# A minibinder against an MbtH-like protein

The target, an MbtH-like domain-containing protein from Actinomycetes: MLSSNPFDDEQGSFFALINDEGQYSLWPTFAAVPDGWTVALGDPSRGVDGGVSRDEAMEFIDREWTTLQPAGKSHA

The starting design, a 90-residue minibinder: SSPTDKEIALQMIQELKKRFGPLSSEVDEKFSAVEKKLKDKADEDDEKILEIFESFYDFVESLEKSKISDEKKEKFILNILKILLQFLND

Computed backbone of the complex, before any changes:
């Protein structure tokens, strides 16, 4: 029952974010998501309760972000 | 005496710059931009700044220990620095 103390766990609560270039990032759920990024993993309607662990977000991004070049080469 | 939240965040970013700036000039320049923006920020605006920078510091520590390639690590770091700059521009 004490396995999820946020300070002891040090995992925090995160979203995995994606931008319009297909690039990913990680962002803490307690801060506003900056313009140009959308939530790819997590539920922003639930605030901090909609986040995932740092390791979970990192593993998601490592798995999903297989093309490191910006999509469309940022032409338009 | 104890350092302020801003001073702690500055120390974190300066340490990370030393460790990861050599990945590329782009990484080094982005760290420098974040450092400059943080220094210029008014002290009264920093209620969440330390928590965000602590989250970033902890993420980079995890990333460093991971099996993720250096190229992908660089892109992770650049994207978080990009977001930090957007946040600090508020």
């Amino acid at each position: 029952m004490l396995s999820s103390n946020p300070f002891d766990d040090e995992q925090g609560s995160f979203f995995a974010l994606i931008n319009d270039e297909g690039q990913y990032s990680l962002w803490p759920t307690f801060a506003a998501v900056p313009d140009g990024w959308t939530v790819a993993l997590g539920d922003p309607s639930r605030g901090v309760d909609g986040g995932v662990s740092r390791d979970e977000a990192m593993e998601f991004i490592d798995r999903e972000w297989t093309t490191l070049q910006p999509a469309g080469k940022s032409h338009a | 005496s104890s350092p302020t939240d801003k001073e702690i965040a500055l120390q974190m970013i300066q340490e990370l710059k030393k460790r990861f700036g050599p990945l590329s000039s782009e990484v080094d320049e982005k760290f420098s931009a974040v450092e400059k923006k943080l220094k210029d920020k008014a002290d009264e605006d920093d209620e969440k700044i330390l928590e965000i920078f602590e989250s970033f510091y902890d993420f980079v520590e995890s990333l460093e220990k991971s099996k993720i390639s250096d190229e992908k690590k660089e892109k992770f770091i650049l994207n978080i620095l990009k977001i930090l700059l957007q946040f600090l521009n508020d």

The site combined the target's strand residues F14, Y24, S25, L26, W27 and P28, its loop residues F30, A31, P34, W37 and W65, and a helix bearing R54, M58, I61 and D62. The binder met this surface with helices 3 and 4 and the loop between them. Every structure and binding outcome described here is a computational prediction, not a measurement.

Each mutant was built on, and compared with, the best design so far, called the incumbent. Mutations always refer to the binder.

## Helix 4 and the loop, with helix 3 partners

F76L, in helix 4, strengthened the modelled interaction and became the incumbent. Leucine lay against the target's I61 and W65 just as phenylalanine had, and binder K72 now also reached W65. The smaller hydrophobic side chain probably fitted this space more comfortably.

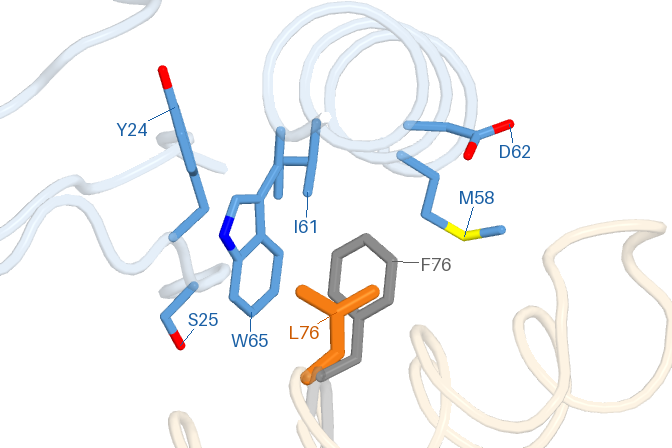
F76L beside target I61 and W65, with the old side chain gray, the new one orange and target residues blue. Each close-up shows one of several predicted models, with close polar atoms joined by dashes; the discussion ignores those that don't recur across predictions.

I68M/L76E made the modelled interaction far weaker. In the loop, methionine kept contact with target D62 but lost M58, while E76 kept target W65 but lost I61. Binder F59 also left target R54. A carboxylate in a hydrophobic patch is a plausible cause, although both positions changed together.

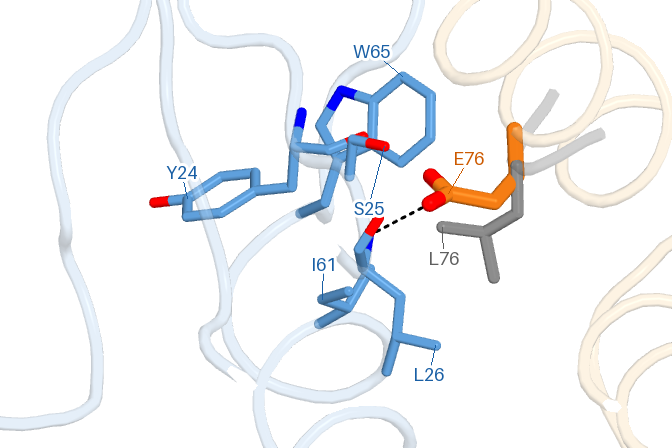
L76E near target I61 and W65.

With E51L/N79H, predicted binding was much weaker. E51 in helix 3 had rested on target F30, and N79 in helix 4 had touched target W37 and hydrogen-bonded to the Y24 backbone. Histidine may not reproduce that bond's geometry, but the mutant could not be placed reliably, leaving the cause open.

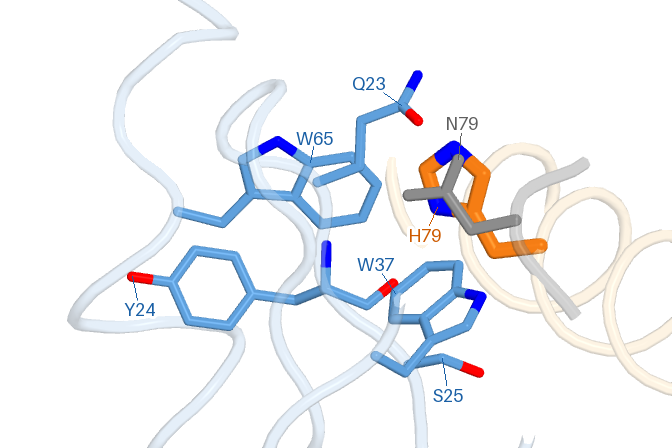
N79H near target Y24 and W37.

I52T/I68Q sharply weakened the modelled interaction. I52 in helix 3 had covered target F30 and A31, and I68 had met target M58 and D62. Making both more polar may have removed useful hydrophobic packing, though no dependable complex emerged to show it.

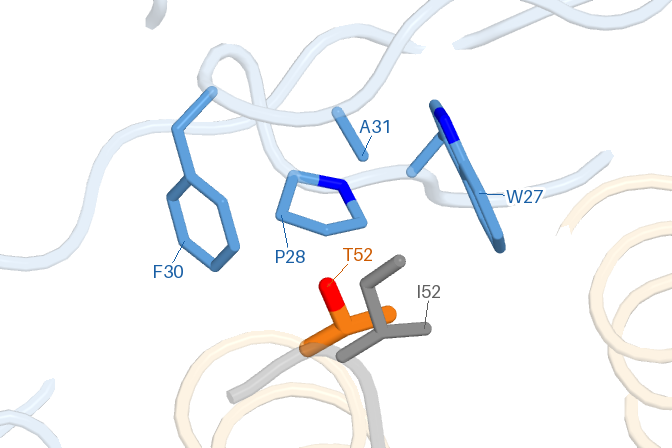
I52T near target W27, F30 and A31.

L76Y/K82V was also predicted to bind far more weakly, with an uncertain position on the target. K82, in helix 4, had made no lasting contact, so suspicion falls on tyrosine, which may crowd the space leucine filled beside target I61 and W65. The F76L design remained the incumbent.

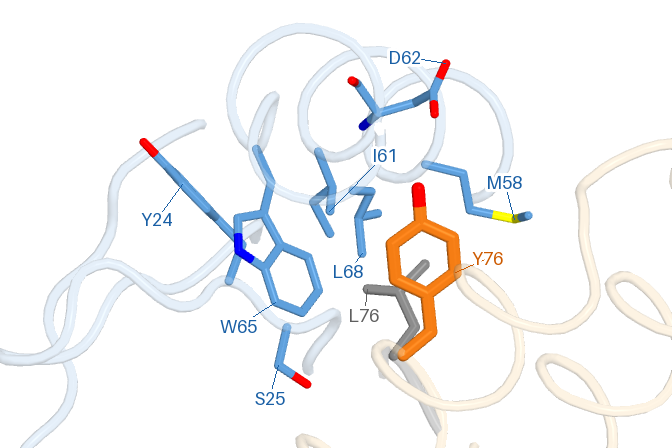
L76Y near target I61 and W65.

## The tryptophan surfaces

I52V/I83D gave a stronger modelled interaction and was carried forward. Valine touched target W27 and F30, where isoleucine had touched F30 and A31. In helix 4, D83 preserved isoleucine's packing against target W27, P34 and W37 and added hydrogen bonds to S25 and W37. A carboxylate suits those hydroxyl and indole donors, but the gain cannot be assigned to either mutation alone.

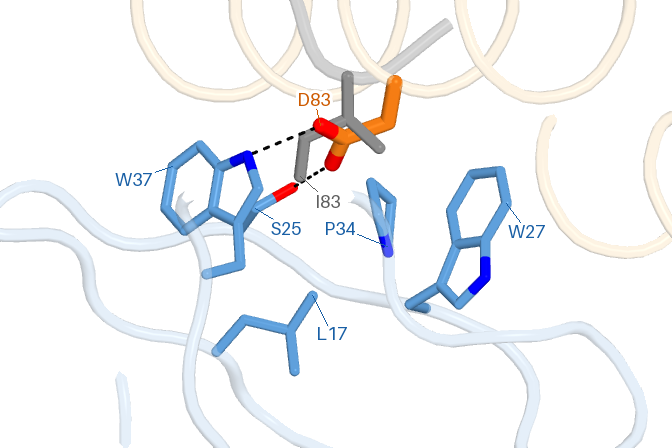
I83D among target S25, W27, P34 and W37.

K75R, in helix 4, left the modelled interaction essentially unchanged and was not kept. Either long, basic side chain could lie against target W65. Binder I68 picked up contact with target M58, to no evident benefit.

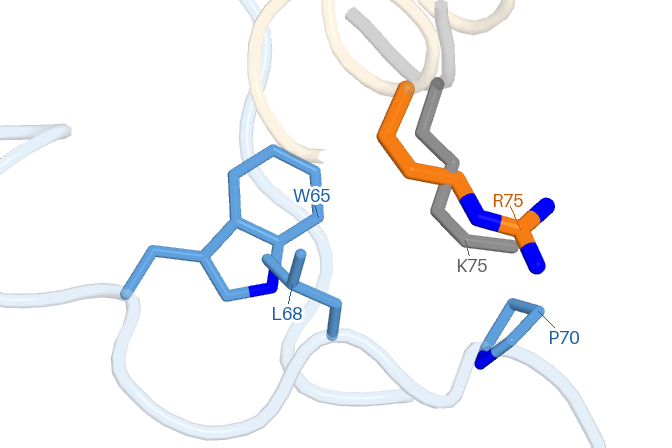
K75R beside target W65.

The modelled interaction weakened with F87S, also in helix 4. Serine still touched target W27, but presumably covered much less of the indole than the phenyl ring had.

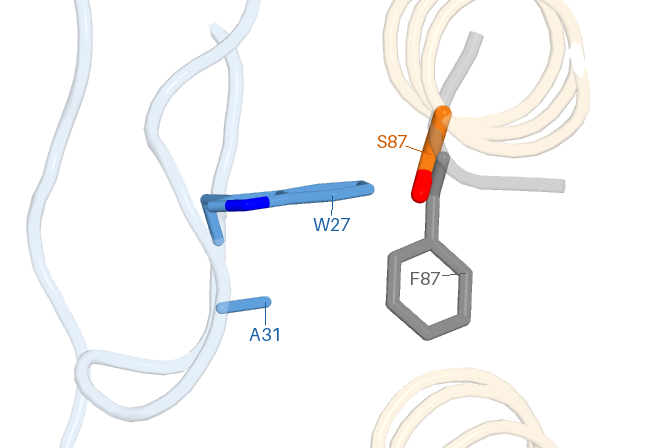
F87S beside target W27.

V52L/E71D made little difference to predicted binding, and the incumbent stayed. Leucine held on to target W27 and exchanged F30 for P28. In helix 4, the shorter D71 only grazed target L68, on which glutamate had rested.

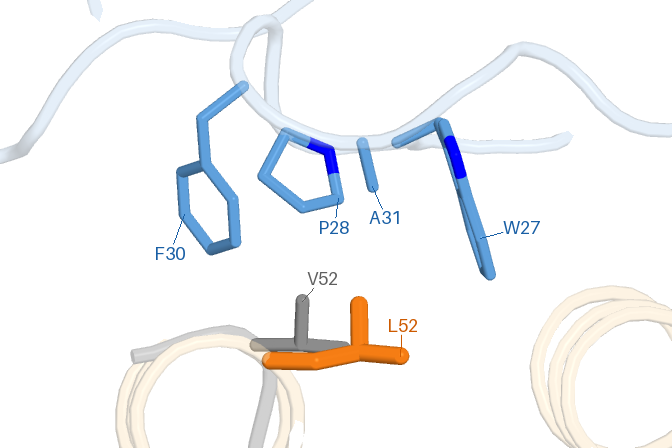
V52L near target W27, P28 and F30.

## The flanks at target F30 and D62

K48R/I68P produced a far weaker modelled interaction. In helix 3, arginine lost lysine's contact with target F30, and in the loop, proline touched target M58 instead of D62. Proline's restricted backbone may have distorted the link between the helices, although its effect was not isolated.

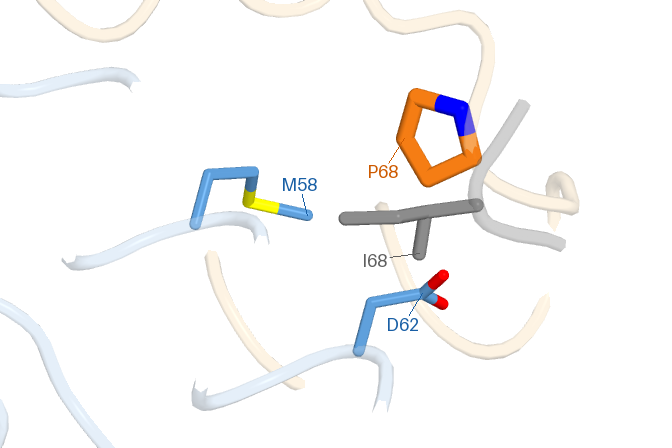
I68P near target M58 and D62.

K48E/K72L weakened predicted binding. Glutamate left target F30 and merely brushed A31 and A32. K72, in helix 4, had formed a salt bridge with target D62 and a hydrogen bond to the W65 backbone; leucine touched both residues but could make neither bond. Binder S62 and E71 also lost packing against target M58 and L68, respectively. Removing the charge pair is a reasonable explanation, though K48E may have contributed.

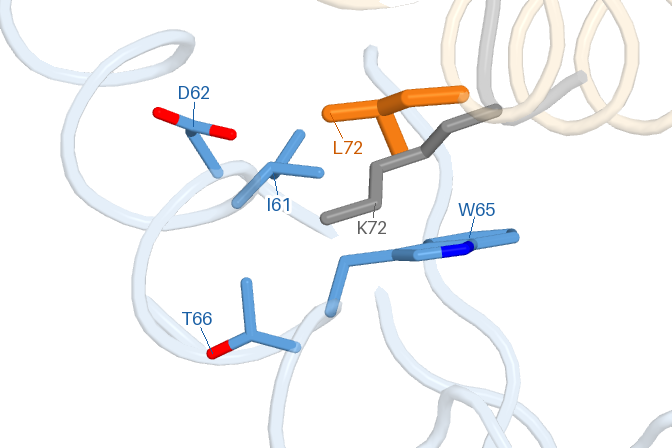
K72L near target D62 and W65.

## The middle of helix 3 and position 83

F59A/D83N left the modelled interaction about as strong as before and was not adopted. Alanine, in helix 3, gave up the ring's contacts with target L26, R54 and M58 and touched F14 instead. Meanwhile binder L63 reached target M58 and binder I80 reached target L26, perhaps compensating. N83 retained the hydrogen bonds to target S25 and W37, suggesting that they did not need a negative charge.

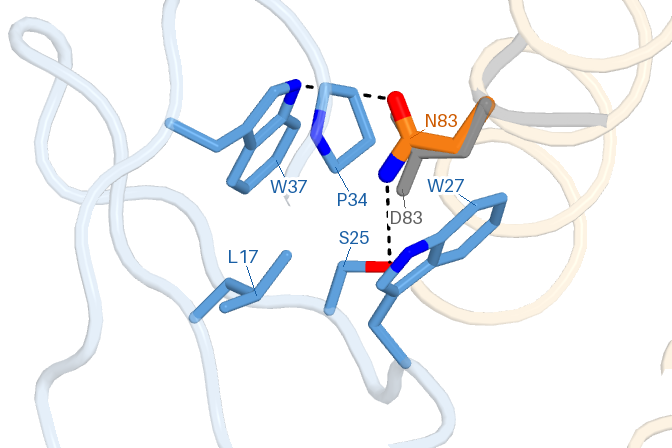
D83N near target S25, W27 and W37.

E51R/F59L strengthened the modelled interaction, making this mutant the incumbent. Arginine rested on target F30 as glutamate had. Leucine kept target L26 and R54 and traded M58 for F14, while binder L63 and I68 gained contact with M58. A smaller residue at 59 may have let the helix settle closer, and arginine may suit this acidic target, but their contributions were not separated.

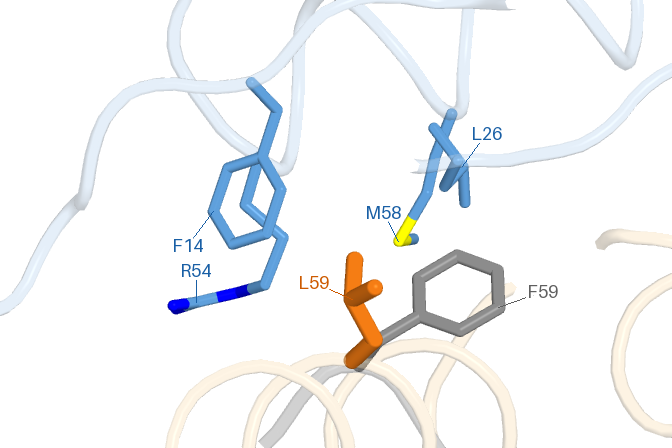
F59L among target F14, L26, R54 and M58.

I68M/D83L brought no appreciable change in predicted binding and was set aside. Methionine added target I61 to the loop's contacts with M58 and D62. L83 lost the hydrogen bonds to target S25 and W37 but kept the surrounding packing and reached L17. Binder L59 shifted from target F14 to M58, and binder L76 gained target S25 and L26. Extra packing may thus have offset the lost bonds. That methionine was tolerated here also points to L76E as the likelier problem in I68M/L76E.

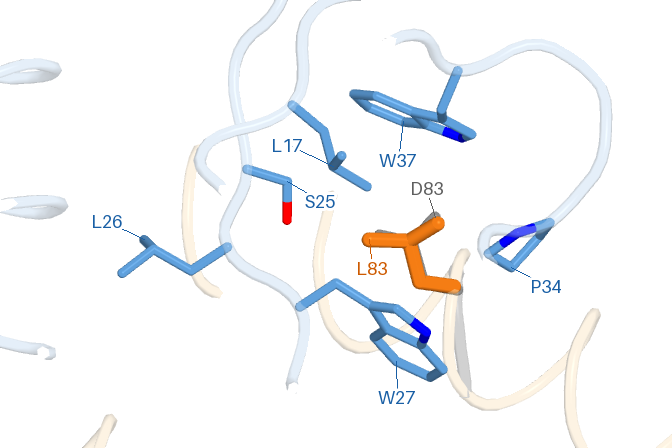
D83L among target L17, W27, P34 and W37.

L63T, in helix 3, weakened the modelled interaction. Threonine scarcely reached target M58, against which leucine had packed, and binder S62 and I68 lost that methionine too. Binder L76 moved from target I61 toward S25 and L26. A new salt bridge between binder D58 and target R54 evidently did not make up for the looser hydrophobic cluster.

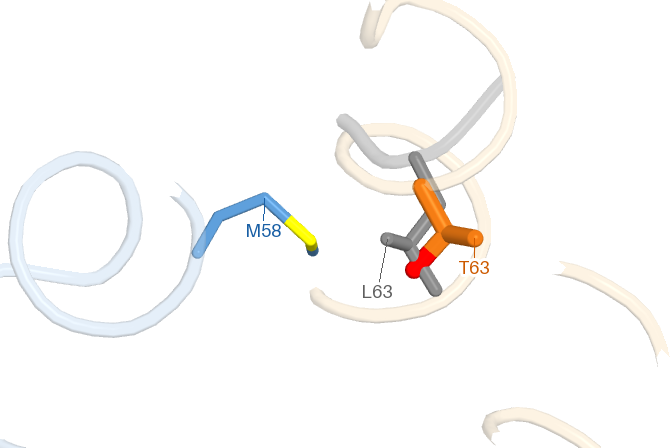
L63T beside target M58.

## The rim and the L26 patch

With E71K, the modelled interaction held steady and the incumbent stood. Glutamate no longer made a consistent contact in this background, whereas lysine lay against target L68. That peripheral contact seemed to add little.

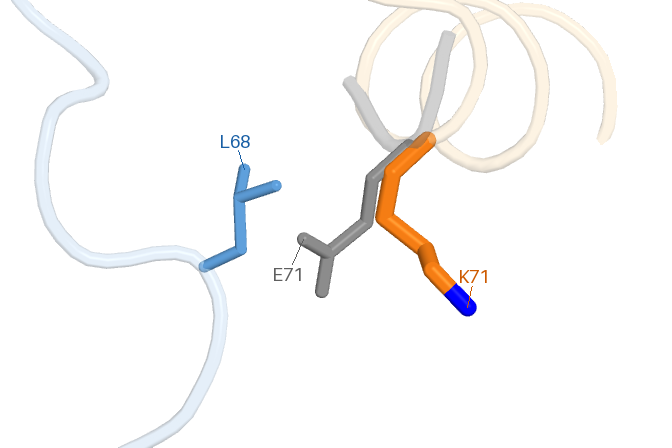
E71K beside target L68.

Q86L, near the end of helix 4, likewise had no clear effect on predicted binding and was not retained. Leucine stayed on target P34 but lost glutamine's contact with D35, including a backbone hydrogen bond. That bond may be worth little at an edge where water competes for it.

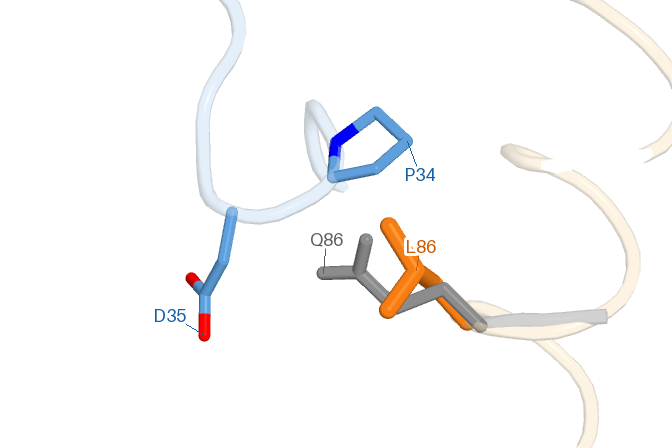
Q86L near target P34 and D35.

L59W made the modelled interaction weaker. Tryptophan kept target L26 and R54 but lost F14. Since even alanine had been tolerated here in a double mutant, excess bulk is a likely explanation.

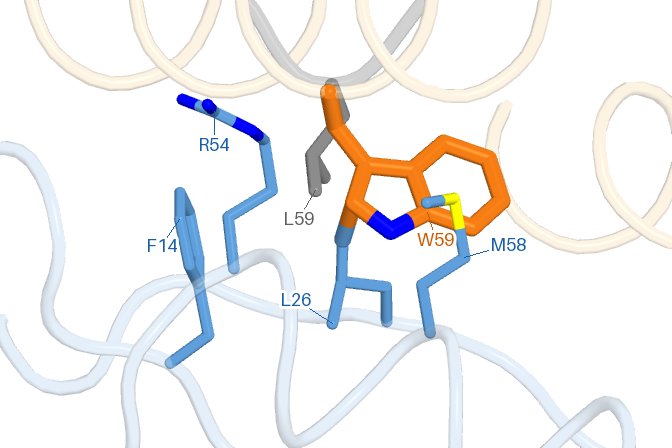
L59W among target F14, L26 and R54.

## The whole interface

The best design carried E51R, I52V, F59L, F76L and I83D. Its modelled interaction was far stronger than that of the starting design, and its interface was predicted with confidence.

Its sequence: SSPTDKEIALQMIQELKKRFGPLSSEVDEKFSAVEKKLKDKADEDDEKILRVFESFYDLVESLEKSKISDEKKEKLILNILKDLLQFLND

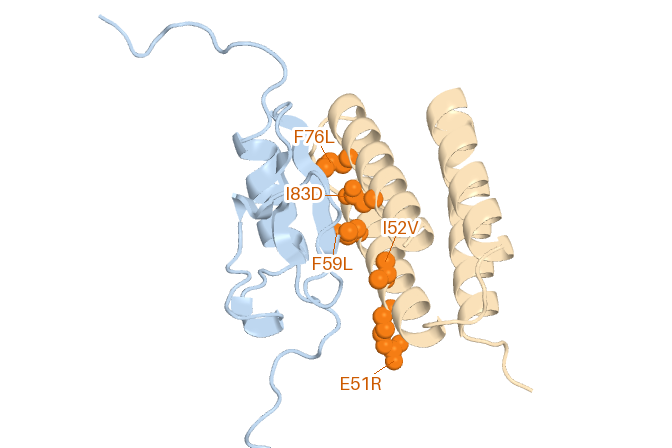
The final complex, with the target pale blue, the binder pale orange and side chains that differ from the start as orange spheres.

The predictions favored moderately sized hydrophobic side chains across the middle of the site: leucine at binder position 76 against target I61 and W65, leucine at 59 against target F14 and L26, leucine at 63 against target M58, and valine or leucine at 52 against target W27. They also favored keeping the ring of F87 on target W27, and isoleucine or methionine at 68 in the loop.

Among polar contacts, the models supported retaining binder K72 opposite target D62 and N79 at the target's Y24 backbone, along with K48 near the target's F30 loop, although these were changed only in double mutants. Position 83 accepted either hydrogen bonding to target S25 and W37 or hydrophobic packing, and the substitutions tried at 71, 75 and 86 mattered little.

The predictions argued against tryptophan at 59 and small polar residues at 63 or 87. With less certainty, because other mutations accompanied them, they disfavored glutamate or tyrosine at 76, threonine at 52, and proline or glutamine at 68.